# Mutating a minibinder against an Asgard 4VR domain protein

The target was a 4-vinyl reductase 4VR domain-containing protein from the Asgard group.

Target sequence: MGVKGKIAWNFMTDKVSEVLFQATYRELMNLLMSTSENVDEINRKMKDIGFRVGETLLMDYADRIRAHAGQFHEFANTLQLAYKVNSGQQFTDIQISEDRKTIKFTDADCPICAGVHITDMPGLQYCVIVSGVFDAVMKLRGFQAESFQESCRALGDENCTWTLALR

Starting binder sequence: MSEEKRARIKALAEFAMSQGEEEGKDDGEVIEEYLSALRKFDEEEMIELAVQVMTLWARRQLRLMR

All structures were predicted, and effects on binding were computed from them rather than measured.

## E to R at position 43, A to I at position 58

In the starting binder, the first working design, helix 3 residue E43 formed a salt bridge with target K45, hydrogen-bonded to T35 and packed against L32. Binder A58 touched target L57. The call for this mutant was that predicted binding fell sharply, and it was discarded.

R43 reached only target L31, while I58 still met L57. Placing a positive charge near target K45 probably hurt, although the mutations were not tested separately.

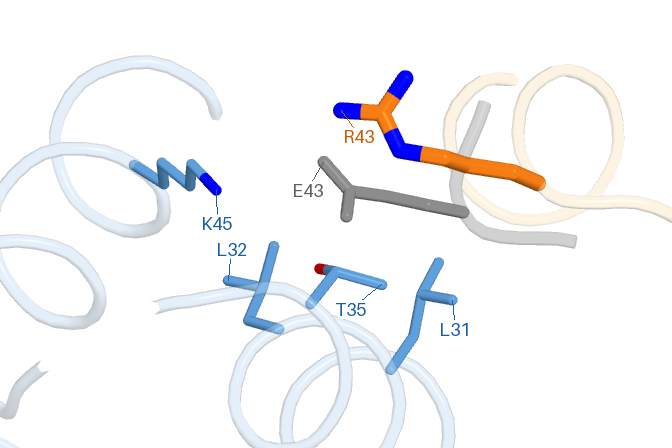
E to R at position 43 near target L31, L32, T35 and K45, with the old side chain gray, the new one orange and target residues blue. Throughout, dashed lines are the polar contacts of just the one model drawn; only those that persist from model to model count as bonds in the text.

## E to K at position 43, I to V at position 47

Binder E43 paired with target K45, and binder I47, a turn further along, packed against target I49. Applied to the working design, these mutations were predicted to be detrimental and were dropped.

K43 touched only target L31, and the shorter V47 left I49, merely grazing L28 and R52. Both positive replacements at 43 had lost the salt bridge, suggesting that an acid suited this site.

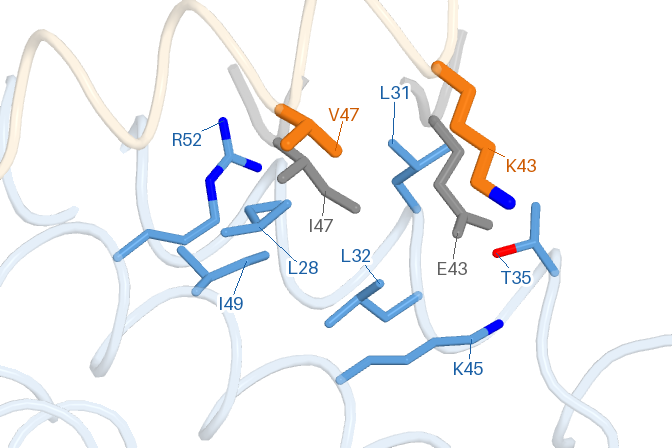
E to K at position 43 and I to V at position 47, with target L31, K45 and I49.

## L to M at position 62

Late in helix 3, binder L62 lay against target Y61 and V85. With methionine tried there, modelled binding held steady, so leucine stayed. M62 kept the same partners, as might be expected of a similarly sized nonpolar side chain.

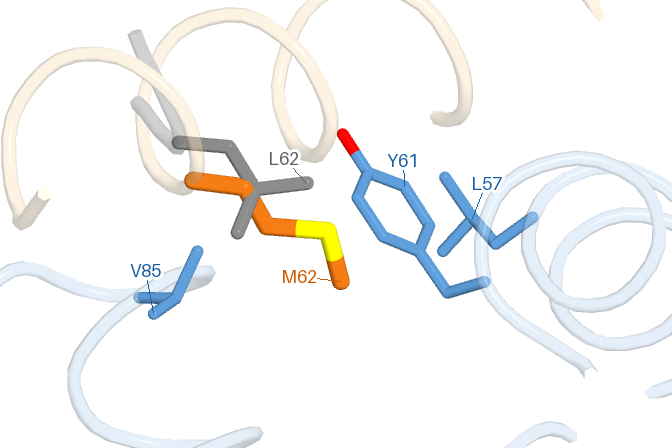
L to M at position 62, with target L57, Y61 and V85.

## L to I at position 38

Binder L38, in helix 2, packed against target E27. The prediction for isoleucine was stronger binding, and this mutant became the working design.

I38 still met E27, and binder L49 gained contact with target T24. Branching nearer the backbone may have adjusted how the helices sat, but the contacts gave no firm explanation.

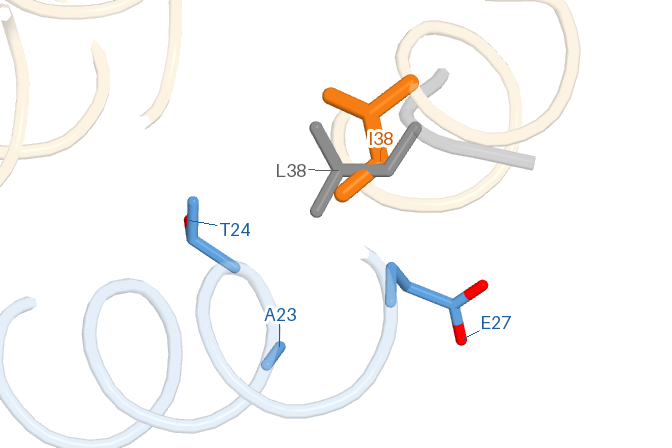
L to I at position 38, with target A23, T24 and E27.

## V to I at position 30, L to M at position 62

Binder V30, in helix 2, only brushed target V16 and L20, while binder L62 met target Y61 and V85. The pair was predicted to be neutral and was not kept. Neither conservative mutation changed its position's partners.

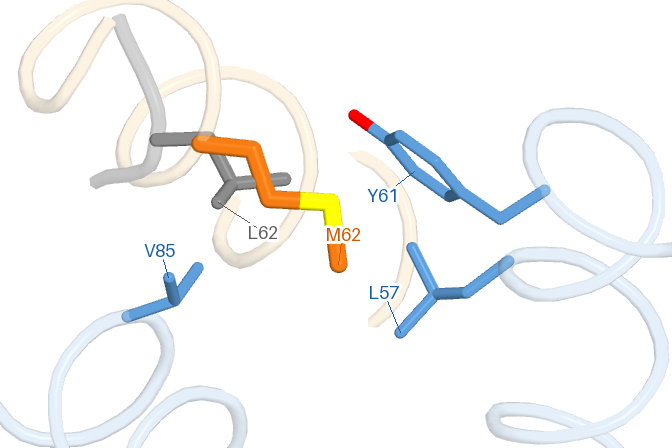
L to M at position 62 in this double mutant, with target L57, Y61 and V85.

## L to H at position 35, E to A at position 48, R to N at position 60

Binder L35 grazed target A23 and E27, binder E48 formed a salt bridge with target R52, and binder R60 hydrogen-bonded to target S17. When these mutations were tried, modelled binding dropped, and the mutant was set aside.

H35 packed against A23 and E27 and hydrogen-bonded to the latter, but A48 and N60 had no consistent partners. The lost polar interactions may have outweighed the new one.

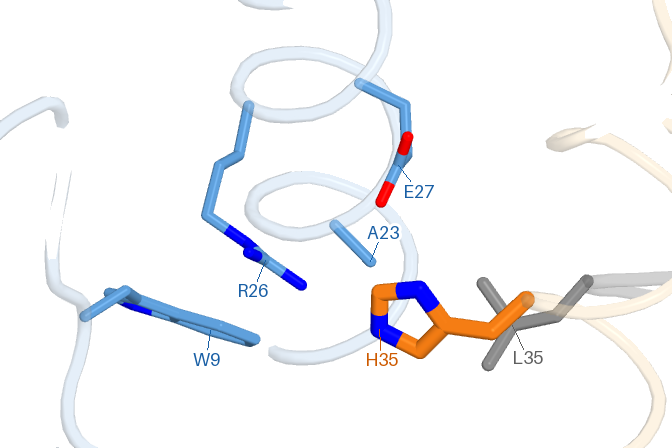
L to H at position 35, with target A23, R26 and E27.

## I to A at position 38, A to F at position 58, R to L at position 59

Binder I38 rested on target E27, binder A58 on target L57 and V85, and binder R59 lightly on target T56, L57 and D60. Predicted binding went far down, and the working design stood.

A38 lost its contact, F58 reached target F21, V53, L57 and N86, and L59 met L57. Binder helix 1 also lost packing, so the bulky ring may have shifted the binder, though trimming I38 could also have mattered.

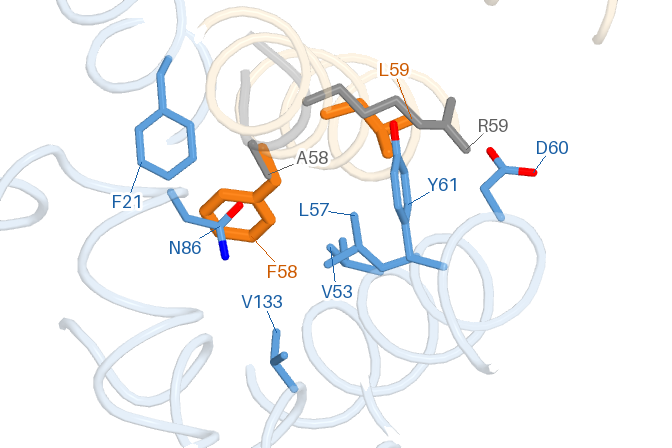
A to F at position 58 and R to L at position 59, with target F21, V53, L57, D60 and N86.

## F to Y at position 41, I to Q at position 47

Binder loop residue F41 skimmed target L31, and binder I47 packed against target I49. These mutations were computed to be neutral for binding and were not adopted. Y41 remained peripheral, and Q47 still reached I49, presumably through the nonpolar part of its side chain.

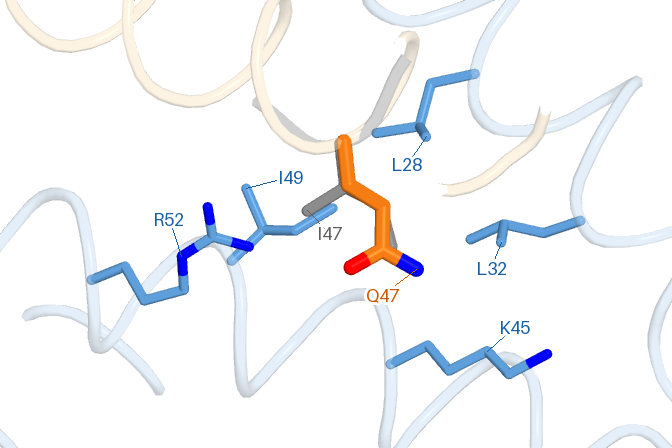
I to Q at position 47, with target L28, I49 and R52.

## Y to E at position 34, L to A at position 62

Binder Y34, in helix 2, packed against target L20 and hydrogen-bonded to T24, while binder L62 covered target Y61 and V85. With these mutations in place, modelled binding plunged, and the mutant was discarded.

The binder could not be placed reliably, leaving no new contacts to interpret. Removing nonpolar surface at separate sites plausibly undermined the fit.

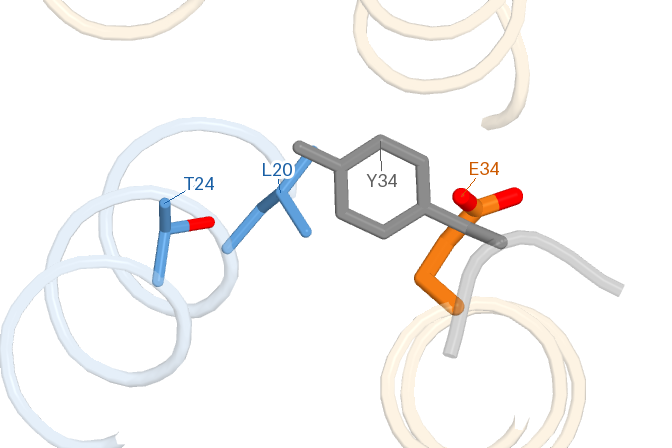
Y to E at position 34, with target L20 and T24.

## R to I at position 39, F to I at position 41

Binder R39, in helix 2, packed against target E27 in a salt bridge, and binder F41 brushed target L31. The call was weaker predicted binding, so both mutations were dropped.

I39 only grazed E27, and I41 stayed marginal. Losing the charge pair was the likeliest cause.

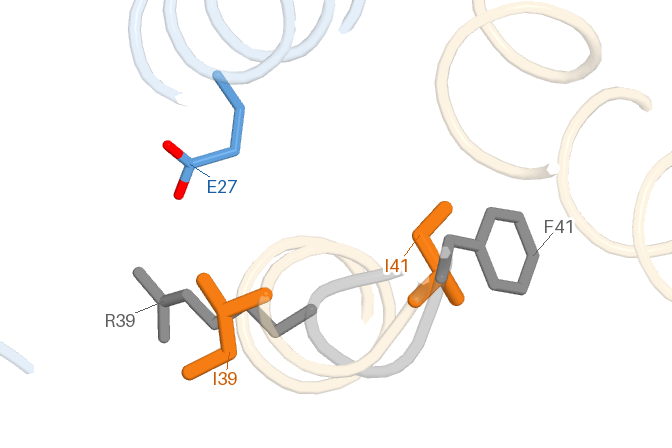
R to I at position 39 and F to I at position 41, with target E27.

## A to L at position 16, L to H at position 35

Binder A16, in helix 1, sat against target L20, and binder L35 lightly touched target A23 and E27. This pair was predicted to be highly detrimental and was not kept.

H35 again hydrogen-bonded to E27. L16, although larger than alanine, scarcely reached L20, and binder M17 and Q19 lost packing. Leucine may have pushed helix 1 away, but histidine could not be cleared of blame.

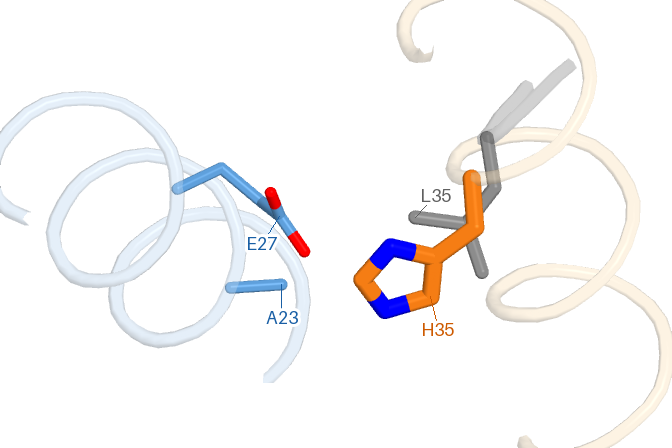
L to H at position 35, with target A23 and E27.

## Q to K at position 19, Y to K at position 34, L to I at position 62

Binder Q19 packed against target V16 and L20, binder Y34 engaged target L20 and T24, and binder L62 met target Y61 and V85. Once these mutations were made, modelled binding fell steeply, and the working design was retained.

K19 moved to target T13, K34 kept L20 but lost the hydrogen bond to T24, and I62 kept its partners. Both mutants lacking Y34 fared very poorly, hinting that its ring and hydroxyl mattered, though neither isolated it.

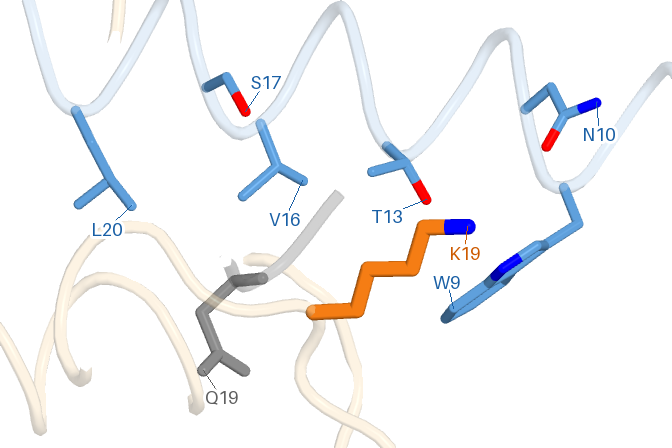
Q to K at position 19, with target T13, V16 and L20.

## I to W at position 38, V to F at position 51

Binder I38 touched target E27, and binder V51, in helix 3, touched target I49 and R52. The prediction was that binding went down, and the mutant was dropped.

W38 stayed on E27, while F51 left I49 and lay against target R52, V53 and T56. Helix 1 lost packing, suggesting that the added bulk displaced the binder.

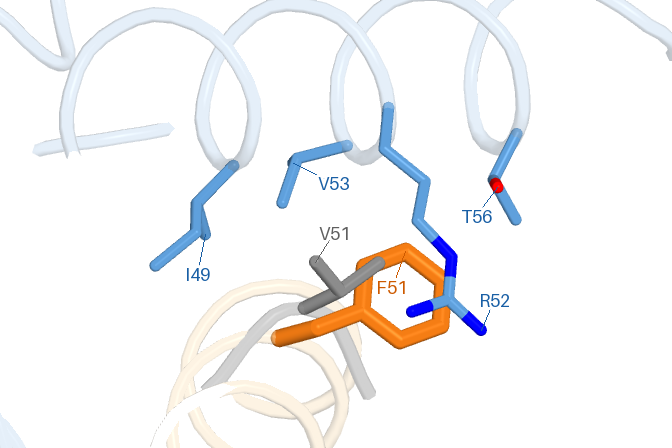
V to F at position 51, with target I49, R52, V53 and T56.

## G to N at position 20, M to L at position 54

Binder G20, in helix 1, skimmed target S17, and binder M54, in helix 3, packed against target F21, Y25 and I129. The mutations were predicted to be neutral and were left out.

N20 only brushed target V16 and S17. L54 kept F21 and I129 and exchanged Y25 for target V53, apparently filling this hydrophobic site comparably.

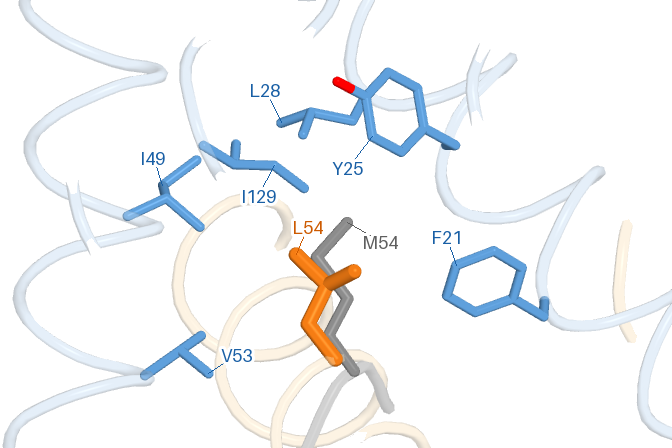
M to L at position 54, with target F21, Y25, V53 and I129.

## A to M at position 50, V to T at position 51, Q to N at position 61

Along binder helix 3, A50 touched target I49, V51 met target I49 and R52, and Q61 grazed target K84, V85 and G88. When these mutations were tried, modelled binding rose, and the mutant became the working design.

M50 extended across target F21, T24, Y25, L28 and I49, seemingly filling space that alanine had left empty. N61 packed against V85 and hydrogen-bonded to its backbone, while T51 made only light contact. The gain could not be assigned to any one mutation.

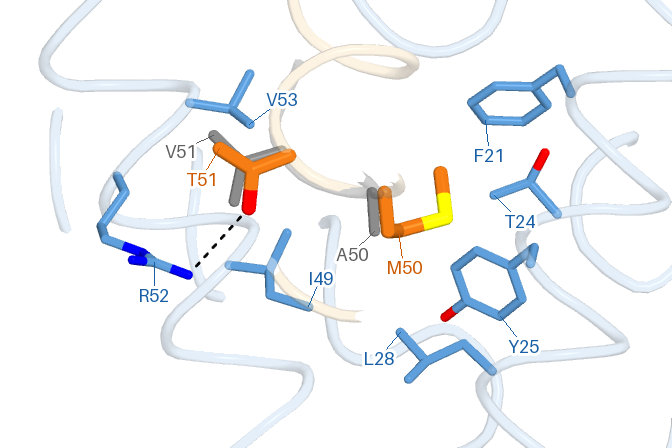
A to M at position 50 and V to T at position 51, with target F21, T24, Y25, L28, I49 and R52.

## D to I at position 27, W to F at position 57

Binder D27, in helix 2, lay against target V16, and binder W57, in helix 3, against target E18 and F21. The call was that predicted binding went up, and both mutations were carried forward.

I27 offered V16 a nonpolar partner in place of a charge. F57 kept E18 and F21 and added target S17, N86 and S87, perhaps because the smaller ring seated better. Either could have driven the gain.

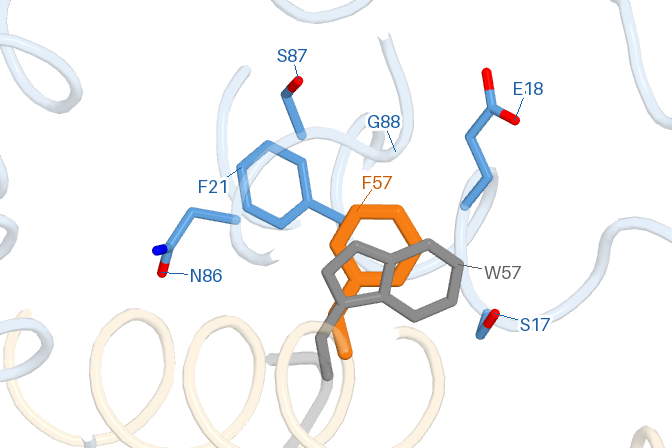
W to F at position 57, with target S17, E18, F21, N86 and S87.

## L to K at position 64

Binder L64, near the end of helix 3, had no consistent target partner. Lysine was predicted to be neutral for binding, so leucine stayed. K64 formed a salt bridge with target D14, but charge pairs at an interface's edge compete with water and often add little.

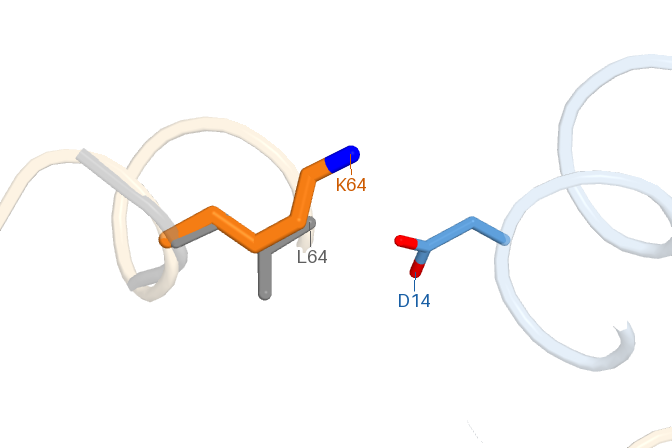
L to K at position 64, with target D14.

## What the predictions favored

The best design carried L to I at position 38, A to M at position 50, V to T at position 51, Q to N at position 61, D to I at position 27 and W to F at position 57. Its interface was confidently modelled, and its predicted binding far exceeded that of the starting binder.

Final binder sequence: MSEEKRARIKALAEFAMSQGEEEGKDIGEVIEEYLSAIRKFDEEEMIELMTQVMTLFARRNLRLMR

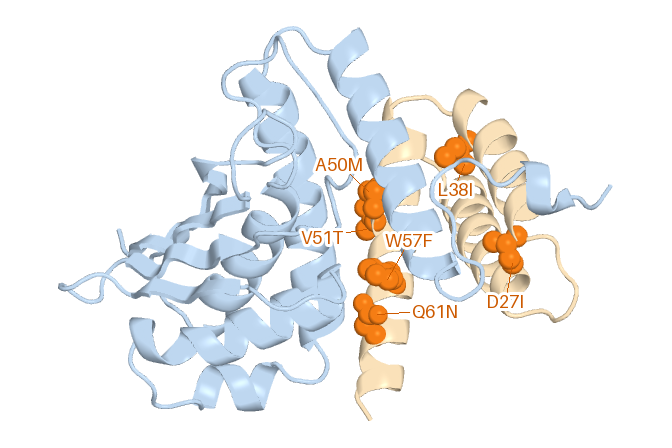
The final complex, with the target pale blue, the binder pale orange and side chains differing from the start as orange spheres.

The predictions favored a nonpolar core on binder helix 3: M50 and M54 (or leucine at 54) against the patch around target F21, F57 beside them, and leucine or methionine at 62 against target V85. On binder helix 2, they favored I27 against target V16, Y34 spanning target L20 and T24, and I38 against target E27. Around this core, the best design paired binder E43 with target K45 and binder R39 with target E27, while binder R60 and N61 hydrogen-bonded to target S17 and the V85 backbone, respectively.

Though the evidence came from combined mutations, the predictions argued against a positive charge at binder position 43, a charged replacement for Y34, loss of the R39 salt bridge, histidine at 35, and extra bulk at 16, 51 or 58. Larger side chains appeared useful where the target left room, as at binder position 50.